# Redesigning a nanobody against a DUF3572 protein

The target is a DUF3572 domain-containing protein from Alphaproteobacteria.

Target sequence: MNNHQAENIAIAALQYIAAHETYFDHFLASSGMEAEQIKHAITTVDFQISILDFICLDESLLLSFCQTAEIEPAEPYKAFQYLSYHN

Starting nanobody, numbered sequentially along the chain: QVQLQESGGGLVQAGGSLRLSCAVSGSIEFILIMGWYRQAPGKQREFVASILSSGRPKYRDSVKGRFTISRDNAKNTVYLQMNSLKPEDTAVYYCNADIRPSGGPPEIYDYWGQGTQVTVSS

Modelled complex:
């Protein structure tokens, strides 16, 4: 796992969440953000950590994301740990 | 390489309708937000409507019930159906979108169209 891989997983997770109104609304509410702020936040490590944390807390969401993205179910948690440790 | 192109503007009598379109072209991974802003001469650009990738719309209060925003994800196109038009709606309407382009850094950028004129006569 490296920074580029972890960032890519975080951004793919955002794209997946943003396509689903209920999950997107819950993420925005829990983070205290408006959708219009995402373009300013997306490159920050704190935001990337928050997306990965959100998706990893819901097993159904996590598994459906990983199936769509064609990655192993462990990869989003590894990305979360990587970004949390190196930042 | 990402471009936004508005169409559908023109001259219409008060009480009439117009439908604006904005097509996004280029190398696109996804479009997070699409929307419309407007600017009348001598005034600041103001928000009109937006629609999230999830389909949730947002409207300026003064246009609620008269305007409807929608998007066609297959065509990367946003529409603004404007009904019951008033002279106060006269402005240049700008398409705006938050887009992650393909083939570069995994960032989301803010893009604007060139604008389309809407003129509502009494």
């Amino acid at each position: 796992m490296n920074n580029h891989q972890a960032e890519n997983i975080a951004i793919a997770a955002l794209q997946y969440i943003a396509a689903h109104e209920t999950y997107f609304d819950h993420f925005l509410a829990s983070s205290g953000m408006e959708a219009e702020q995402i373009k300013h936040a997306i490159t920050t490590v704190d935001f990337q950590i928050s997306i990965l944390d959100f998706i990893c807390l819901d097993e159904s969401l996590l598994l459906s994301f990983c199936q769509t993205a064609e990655i192993e179910p462990a990869e989003p948690y590894k990305a979360f740990q990587y970004l949390s440790y190196h930042n | 390489q990402v471009q936004l192109q508005e169409s559908g503007g023109g001259l219409v009598q008060a009480g009439g309708s117009l439908r604006l379109s904005c097509a996004v072209s280029g190398s696109i991974e996804f479009i997070l937000i699409m929307g419309w802003y407007r600017q009348a001469p001598g005034k600041q650009r103001e928000f009109v409507a937006s629609i999230l990738s999830s389909g949730r719309p947002k409207y300026r209060d003064s246009v609620k019930g008269r305007f409807t925003i929608s998007r066609d994800n297959a065509k990367n196109t946003v529409y603004l159906q404007m009904n019951s038009l008033k002279p106060e709606d006269t402005a240049v309407y700008y398409c705006n979108a938050d887009i992650r382009p393909s083939g570069g850094p995994p960032e989301i950028y803010d893009y604007w169209g060139q604008g389309t004129q809407v003129t509502v006569s009494s």

All structures and outcomes here are computed predictions, not laboratory measurements.

## 1. F30Y

Problem: The binder's F30, in CDR1, rests against target Q15. How does F30Y change binding?

Solution: Predicted binding erodes sharply, with no reliable pose. Tyrosine adds only a hydroxyl, which may be hard to accommodate here.

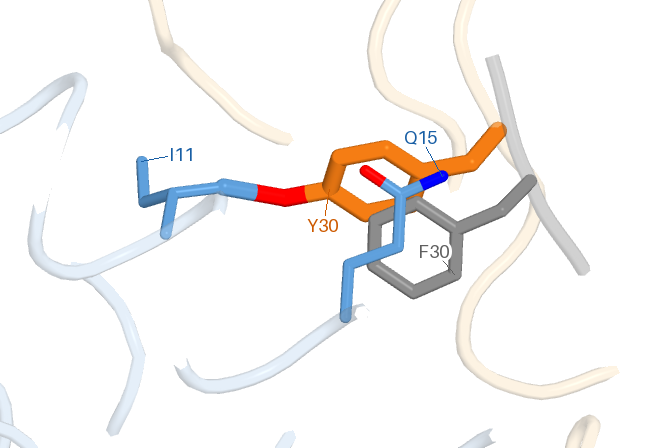
F30Y beside target I11 and Q15, with the old side chain gray, the new one orange and target residues blue. Throughout, dashed lines are the polar contacts of just the one model drawn; only those that persist from model to model count as bonds in the text.

## 2. E29R/S53L/S54G

Problem: Binder E29 grazes target Q15. In CDR2, S53 and S54 hydrogen-bond to the target's A18 backbone, and S54 touches its E21. Does E29R/S53L/S54G outperform the starting design?

Solution: No, it is predicted to do far worse. No convincing pose emerges, and no single replacement can be blamed.

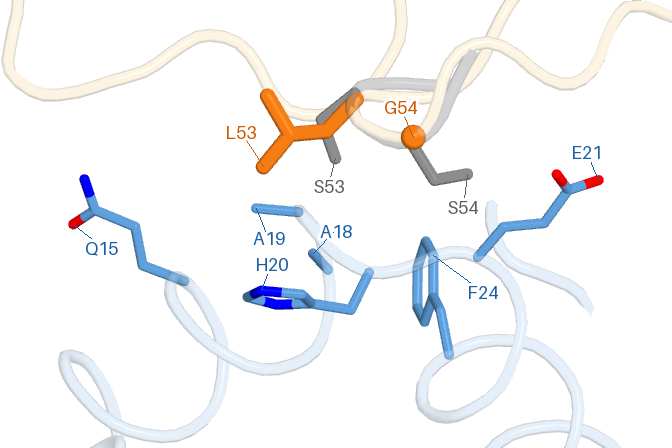
S53L and S54G laid onto the earlier pose, near target A18, A19 and E21.

## 3. I33Q/D98N/E107G

Problem: Binder I33 contacts target A35 and E36. In CDR3, D98 forms a salt bridge with target K39, and E107 meets target T43. True or false: I33Q/D98N/E107G strengthens binding.

Solution: False; modelled binding is much weaker and the pose uncertain. Neutralizing D98 may contribute.

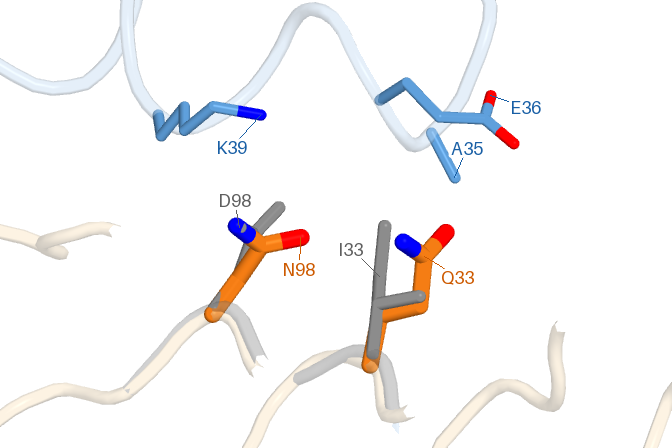
D98N and I33Q laid onto the earlier pose, near target A35, E36 and K39.

## 4. S53L/S54G/E107R

Problem: Binder S53 and S54 hold the target's A18 backbone, while E107 touches target T43. What verdict describes the effect of S53L/S54G/E107R?

Solution: Improvement, by prediction, making this the working design. L53 lies against target A18 and A19, G54 keeps the backbone hydrogen bond, and R107 forms a salt bridge with target E7. The pose shifts, rearranging CDR1 contacts. Leucine plausibly suits the nonpolar alanines, but both CDR2 replacements also appear in variant 2, so context matters.

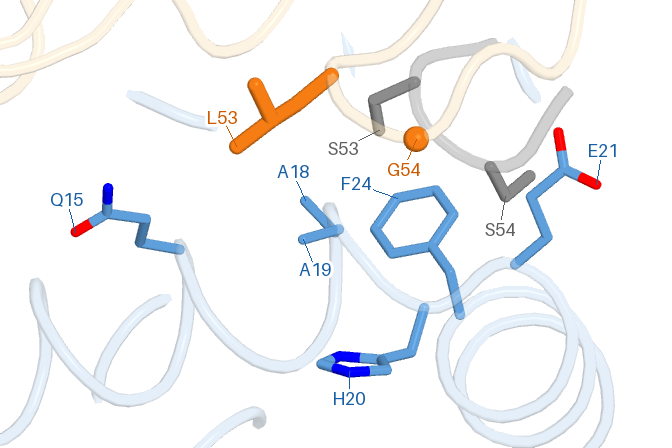
S53L and S54G near target A18, A19 and E21.

## 5. R100L

Problem: R100, in the binder's CDR3, leans on target I11. What would you anticipate from R100L?

Solution: A predicted improvement, which joins the working design. L100 only brushes target I11, but the pose shifts: binder L32 regains target I38 and I33 meets target A35 and E36, while other CDR1 contacts lapse. Removing a long, charged side chain beside a hydrophobic one may let the binder settle better.

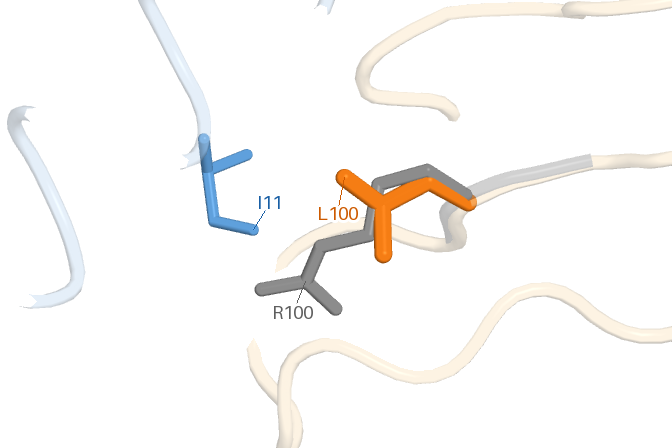
R100L near target I11, with the old binder laid onto the new pose.

## 6. L53I/R56K/I108V

Problem: Binder L53 covers target A18 and A19, R56 forms salt bridges with target E21 and D25, and I108 sits against target K39 and I42. What would you expect from L53I/R56K/I108V?

Solution: Expect much weaker binding, with no dependable pose. All three replacements are conservative, suggesting that exact shape matters.

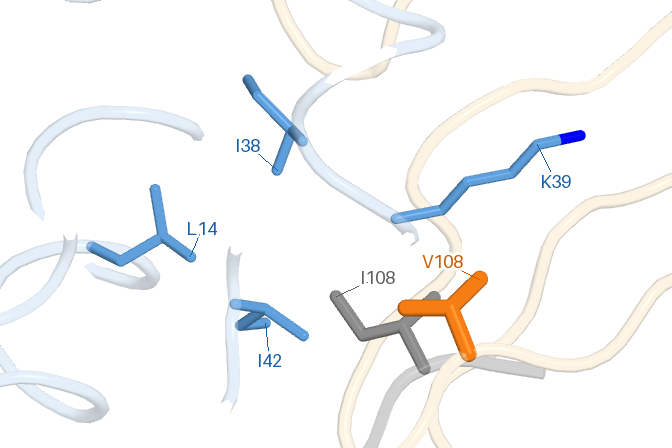
I108V among target L14, I38, K39 and I42.

## 7. G54N/D98S/I108S

Problem: Binder G54 hydrogen-bonds to target A18, while D98 and I108 both engage target K39. How does G54N/D98S/I108S change binding?

Solution: Computed binding falls steeply, and the binder cannot be placed reliably. The serines remove a charge and a hydrophobic surface, either of which could matter.

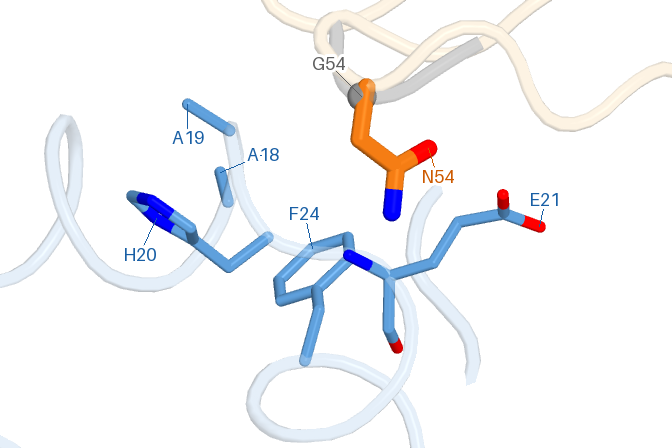
G54N laid onto the earlier pose, near target A18, E21 and F24.

## 8. F30I/G54Y/R107E

Problem: Binder F30 touches target L14 and Q15, G54 bonds to target A18, and R107 now rests on target T43. Does F30I/G54Y/R107E beat the working design?

Solution: No, its predicted binding is far poorer. I30 contacts target Q15 and A19, and Y54 bonds to the target's A18 backbone while reaching its E21 and F24. However, E107 has no steady partner, and binder L52 and L53 lose target F24 and A19, respectively. The tyrosine may crowd its neighbors.

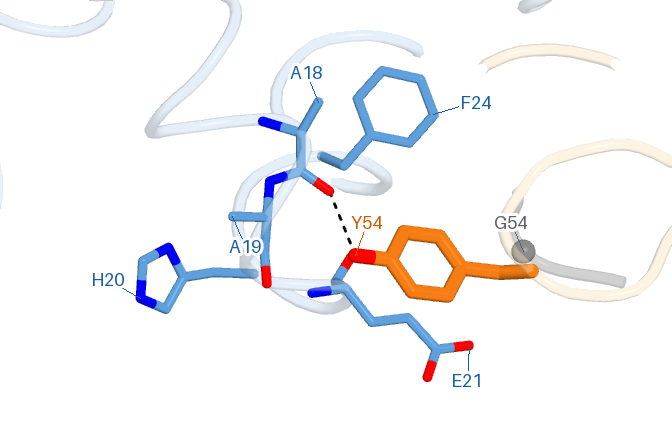
G54Y near target A18, E21 and F24, with the old binder laid onto the new pose.

## 9. G54S/R107E/I108V

Problem: Binder G54 meets target A18, R107 target T43, and I108 target K39 and I42. True or false: G54S/R107E/I108V strengthens binding.

Solution: False; predicted binding drops heavily. Those contacts persist, and S54 adds target A19 and E21, but binder D110 loses a salt bridge with target K39. The contacts hardly explain so large a decline.

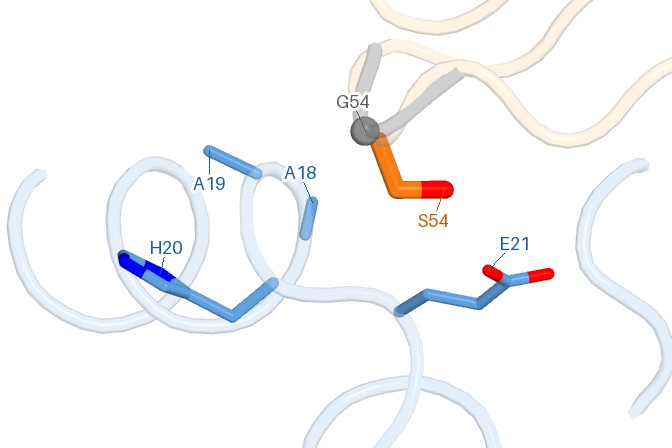
G54S beside target A18, A19 and E21.

## 10. L32N

Problem: L32, in the binder's CDR1, nestles against target I38. What does L32N bring?

Solution: Decline. The predicted loss is large and leaves no trustworthy pose. A polar amide probably cannot replace leucine against this hydrophobic surface.

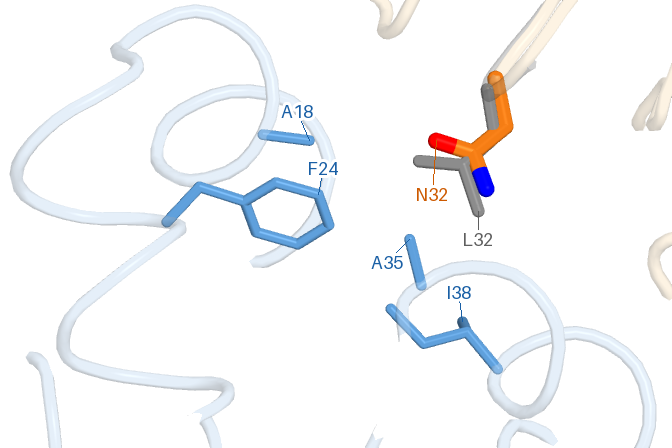
L32N laid onto the earlier pose, near target F24, A35 and I38.

## 11. I33V/G54H/K58V

Problem: Binder I33 touches target A35 and E36, G54 bonds to target A18, and K58 forms a salt bridge with target E36. What would you anticipate from I33V/G54H/K58V?

Solution: A steep predicted decline, with the pose unresolved. Losing the charge pair or crowding position 54 could be responsible.

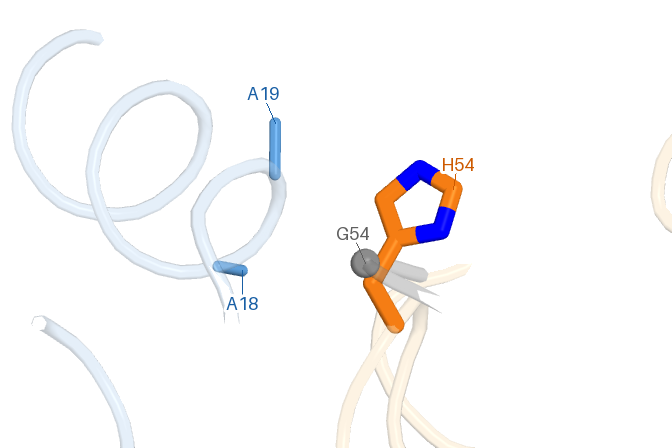
G54H beside target A18 and A19.

## 12. R107L

Problem: Binder R107 lies against target T43. What would you expect from R107L?

Solution: Expect weaker binding. L107 still touches target T43, so the contacts offer no explanation. Perhaps a positive charge helps near the target's acidic E7.

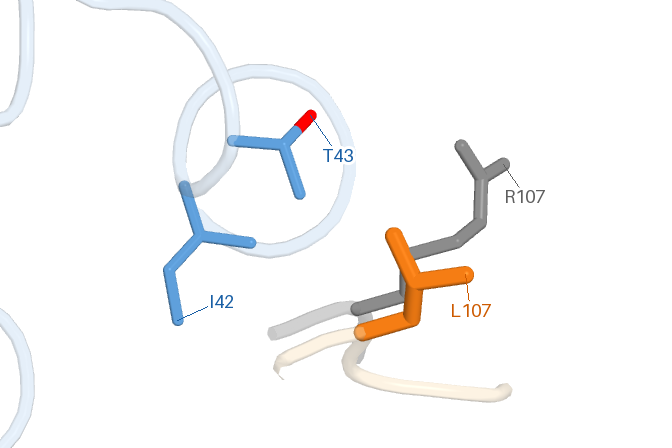
R107L near target I42 and T43.

## 13. I108V

Problem: Binder I108 presses against target K39 and I42. How does I108V alone change binding?

Solution: It greatly erodes modelled binding, leaving no credible pose. Isoleucine's extra carbon may provide a snug fit. This replacement could also account for variants 6 and 9, although valine keeps both contacts in the latter.

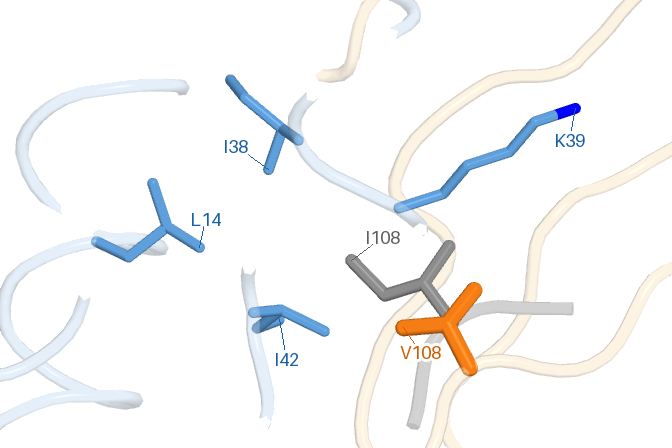
I108V near target L14, I38, K39 and I42.

## 14. L32H/I33V/L100K

Problem: Binder L32 contacts target I38, I33 meets target A35 and E36, and L100 skims target I11. Does L32H/I33V/L100K outperform the working design?

Solution: No, it falls far short in the prediction and lacks a clear pose. Polarity at position 32 may hurt, as in variant 10, but its effect is not isolated here.

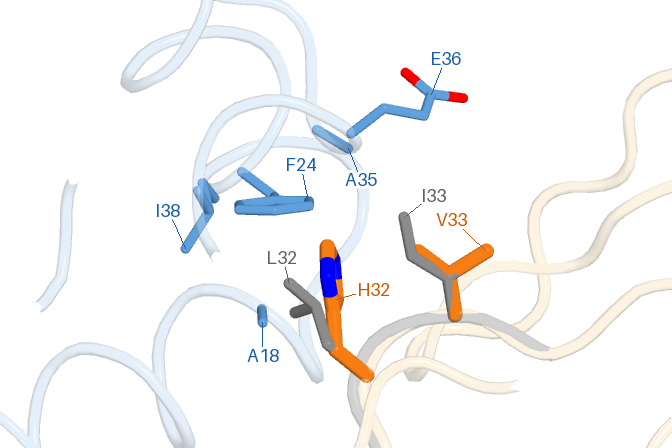
L32H and I33V laid onto the earlier pose, near target A35, E36 and I38.

## 15. L53N

Problem: Binder L53 sits over target A18 and A19. True or false: L53N strengthens binding.

Solution: False; computed binding is far weaker. N53 scarcely reaches either alanine, suggesting that their methyl groups prefer a nonpolar partner.

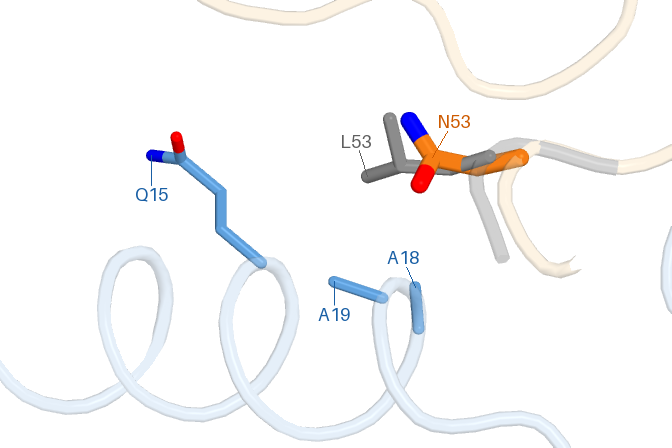
L53N near target Q15, A18 and A19.

## 16. L52R

Problem: L52, in the binder's CDR2, contacts target F24 and A35. What verdict sums up L52R?

Solution: Improvement. The predicted gain is large, and the replacement is kept. R52 still touches target F24 and forms salt bridges with target E21 and D25, while the backbones of binder G55 and R56 gain hydrogen bonds to that E21. Arginine's hydrocarbon stem probably preserves packing while its charged tip complements the acids.

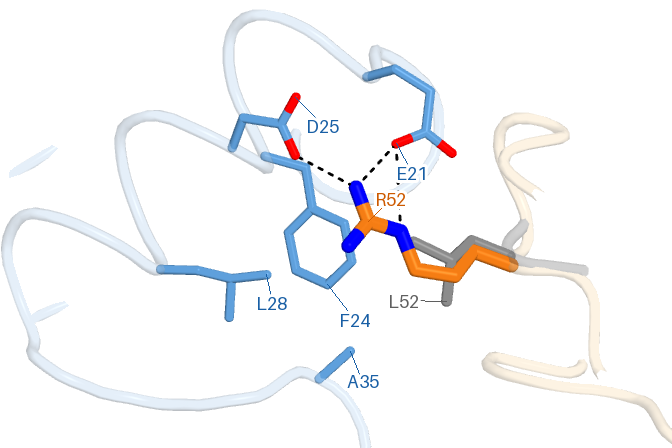
L52R among target E21, F24, D25 and A35.

## What this target wants

The best design overall carries L52R/S53L/S54G/R100L/E107R and is predicted to bind far better than the start.

Final sequence: QVQLQESGGGLVQAGGSLRLSCAVSGSIEFILIMGWYRQAPGKQREFVASIRLGGRPKYRDSVKGRFTISRDNAKNTVYLQMNSLKPEDTAVYYCNADILPSGGPPRIYDYWGQGTQVTVSS

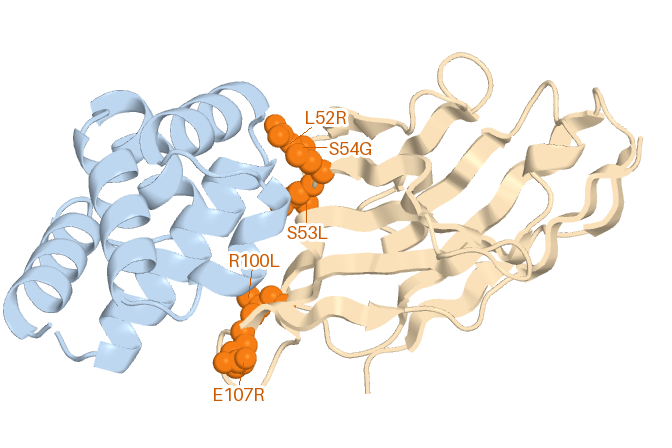
The final complex, with the target pale blue, the binder pale orange and side chains that differ from the start as orange spheres.

The predictions favor complementary charges: binder R52 and R56 at the target's E21 and D25 patch, K58 opposite target E36, and D98 opposite target K39. Of these, only R52 is tested alone. Arginine is also preferred to leucine at binder position 107.

They also favor closely fitted nonpolar side chains: binder F30 against target Q15, L32 against target I38, I33 against target A35 and E36, L53 over target A18 and A19, and I108 against target K39 and I42. Leucine beats arginine at binder position 100, and glycine suffices at 54, where the backbone makes the bond.

On the binder, the predictions argue against asparagine at 32 or 53, tyrosine at 30 and valine at 108. Bulk at 54 also looks unfavorable, though that evidence comes only from combined replacements.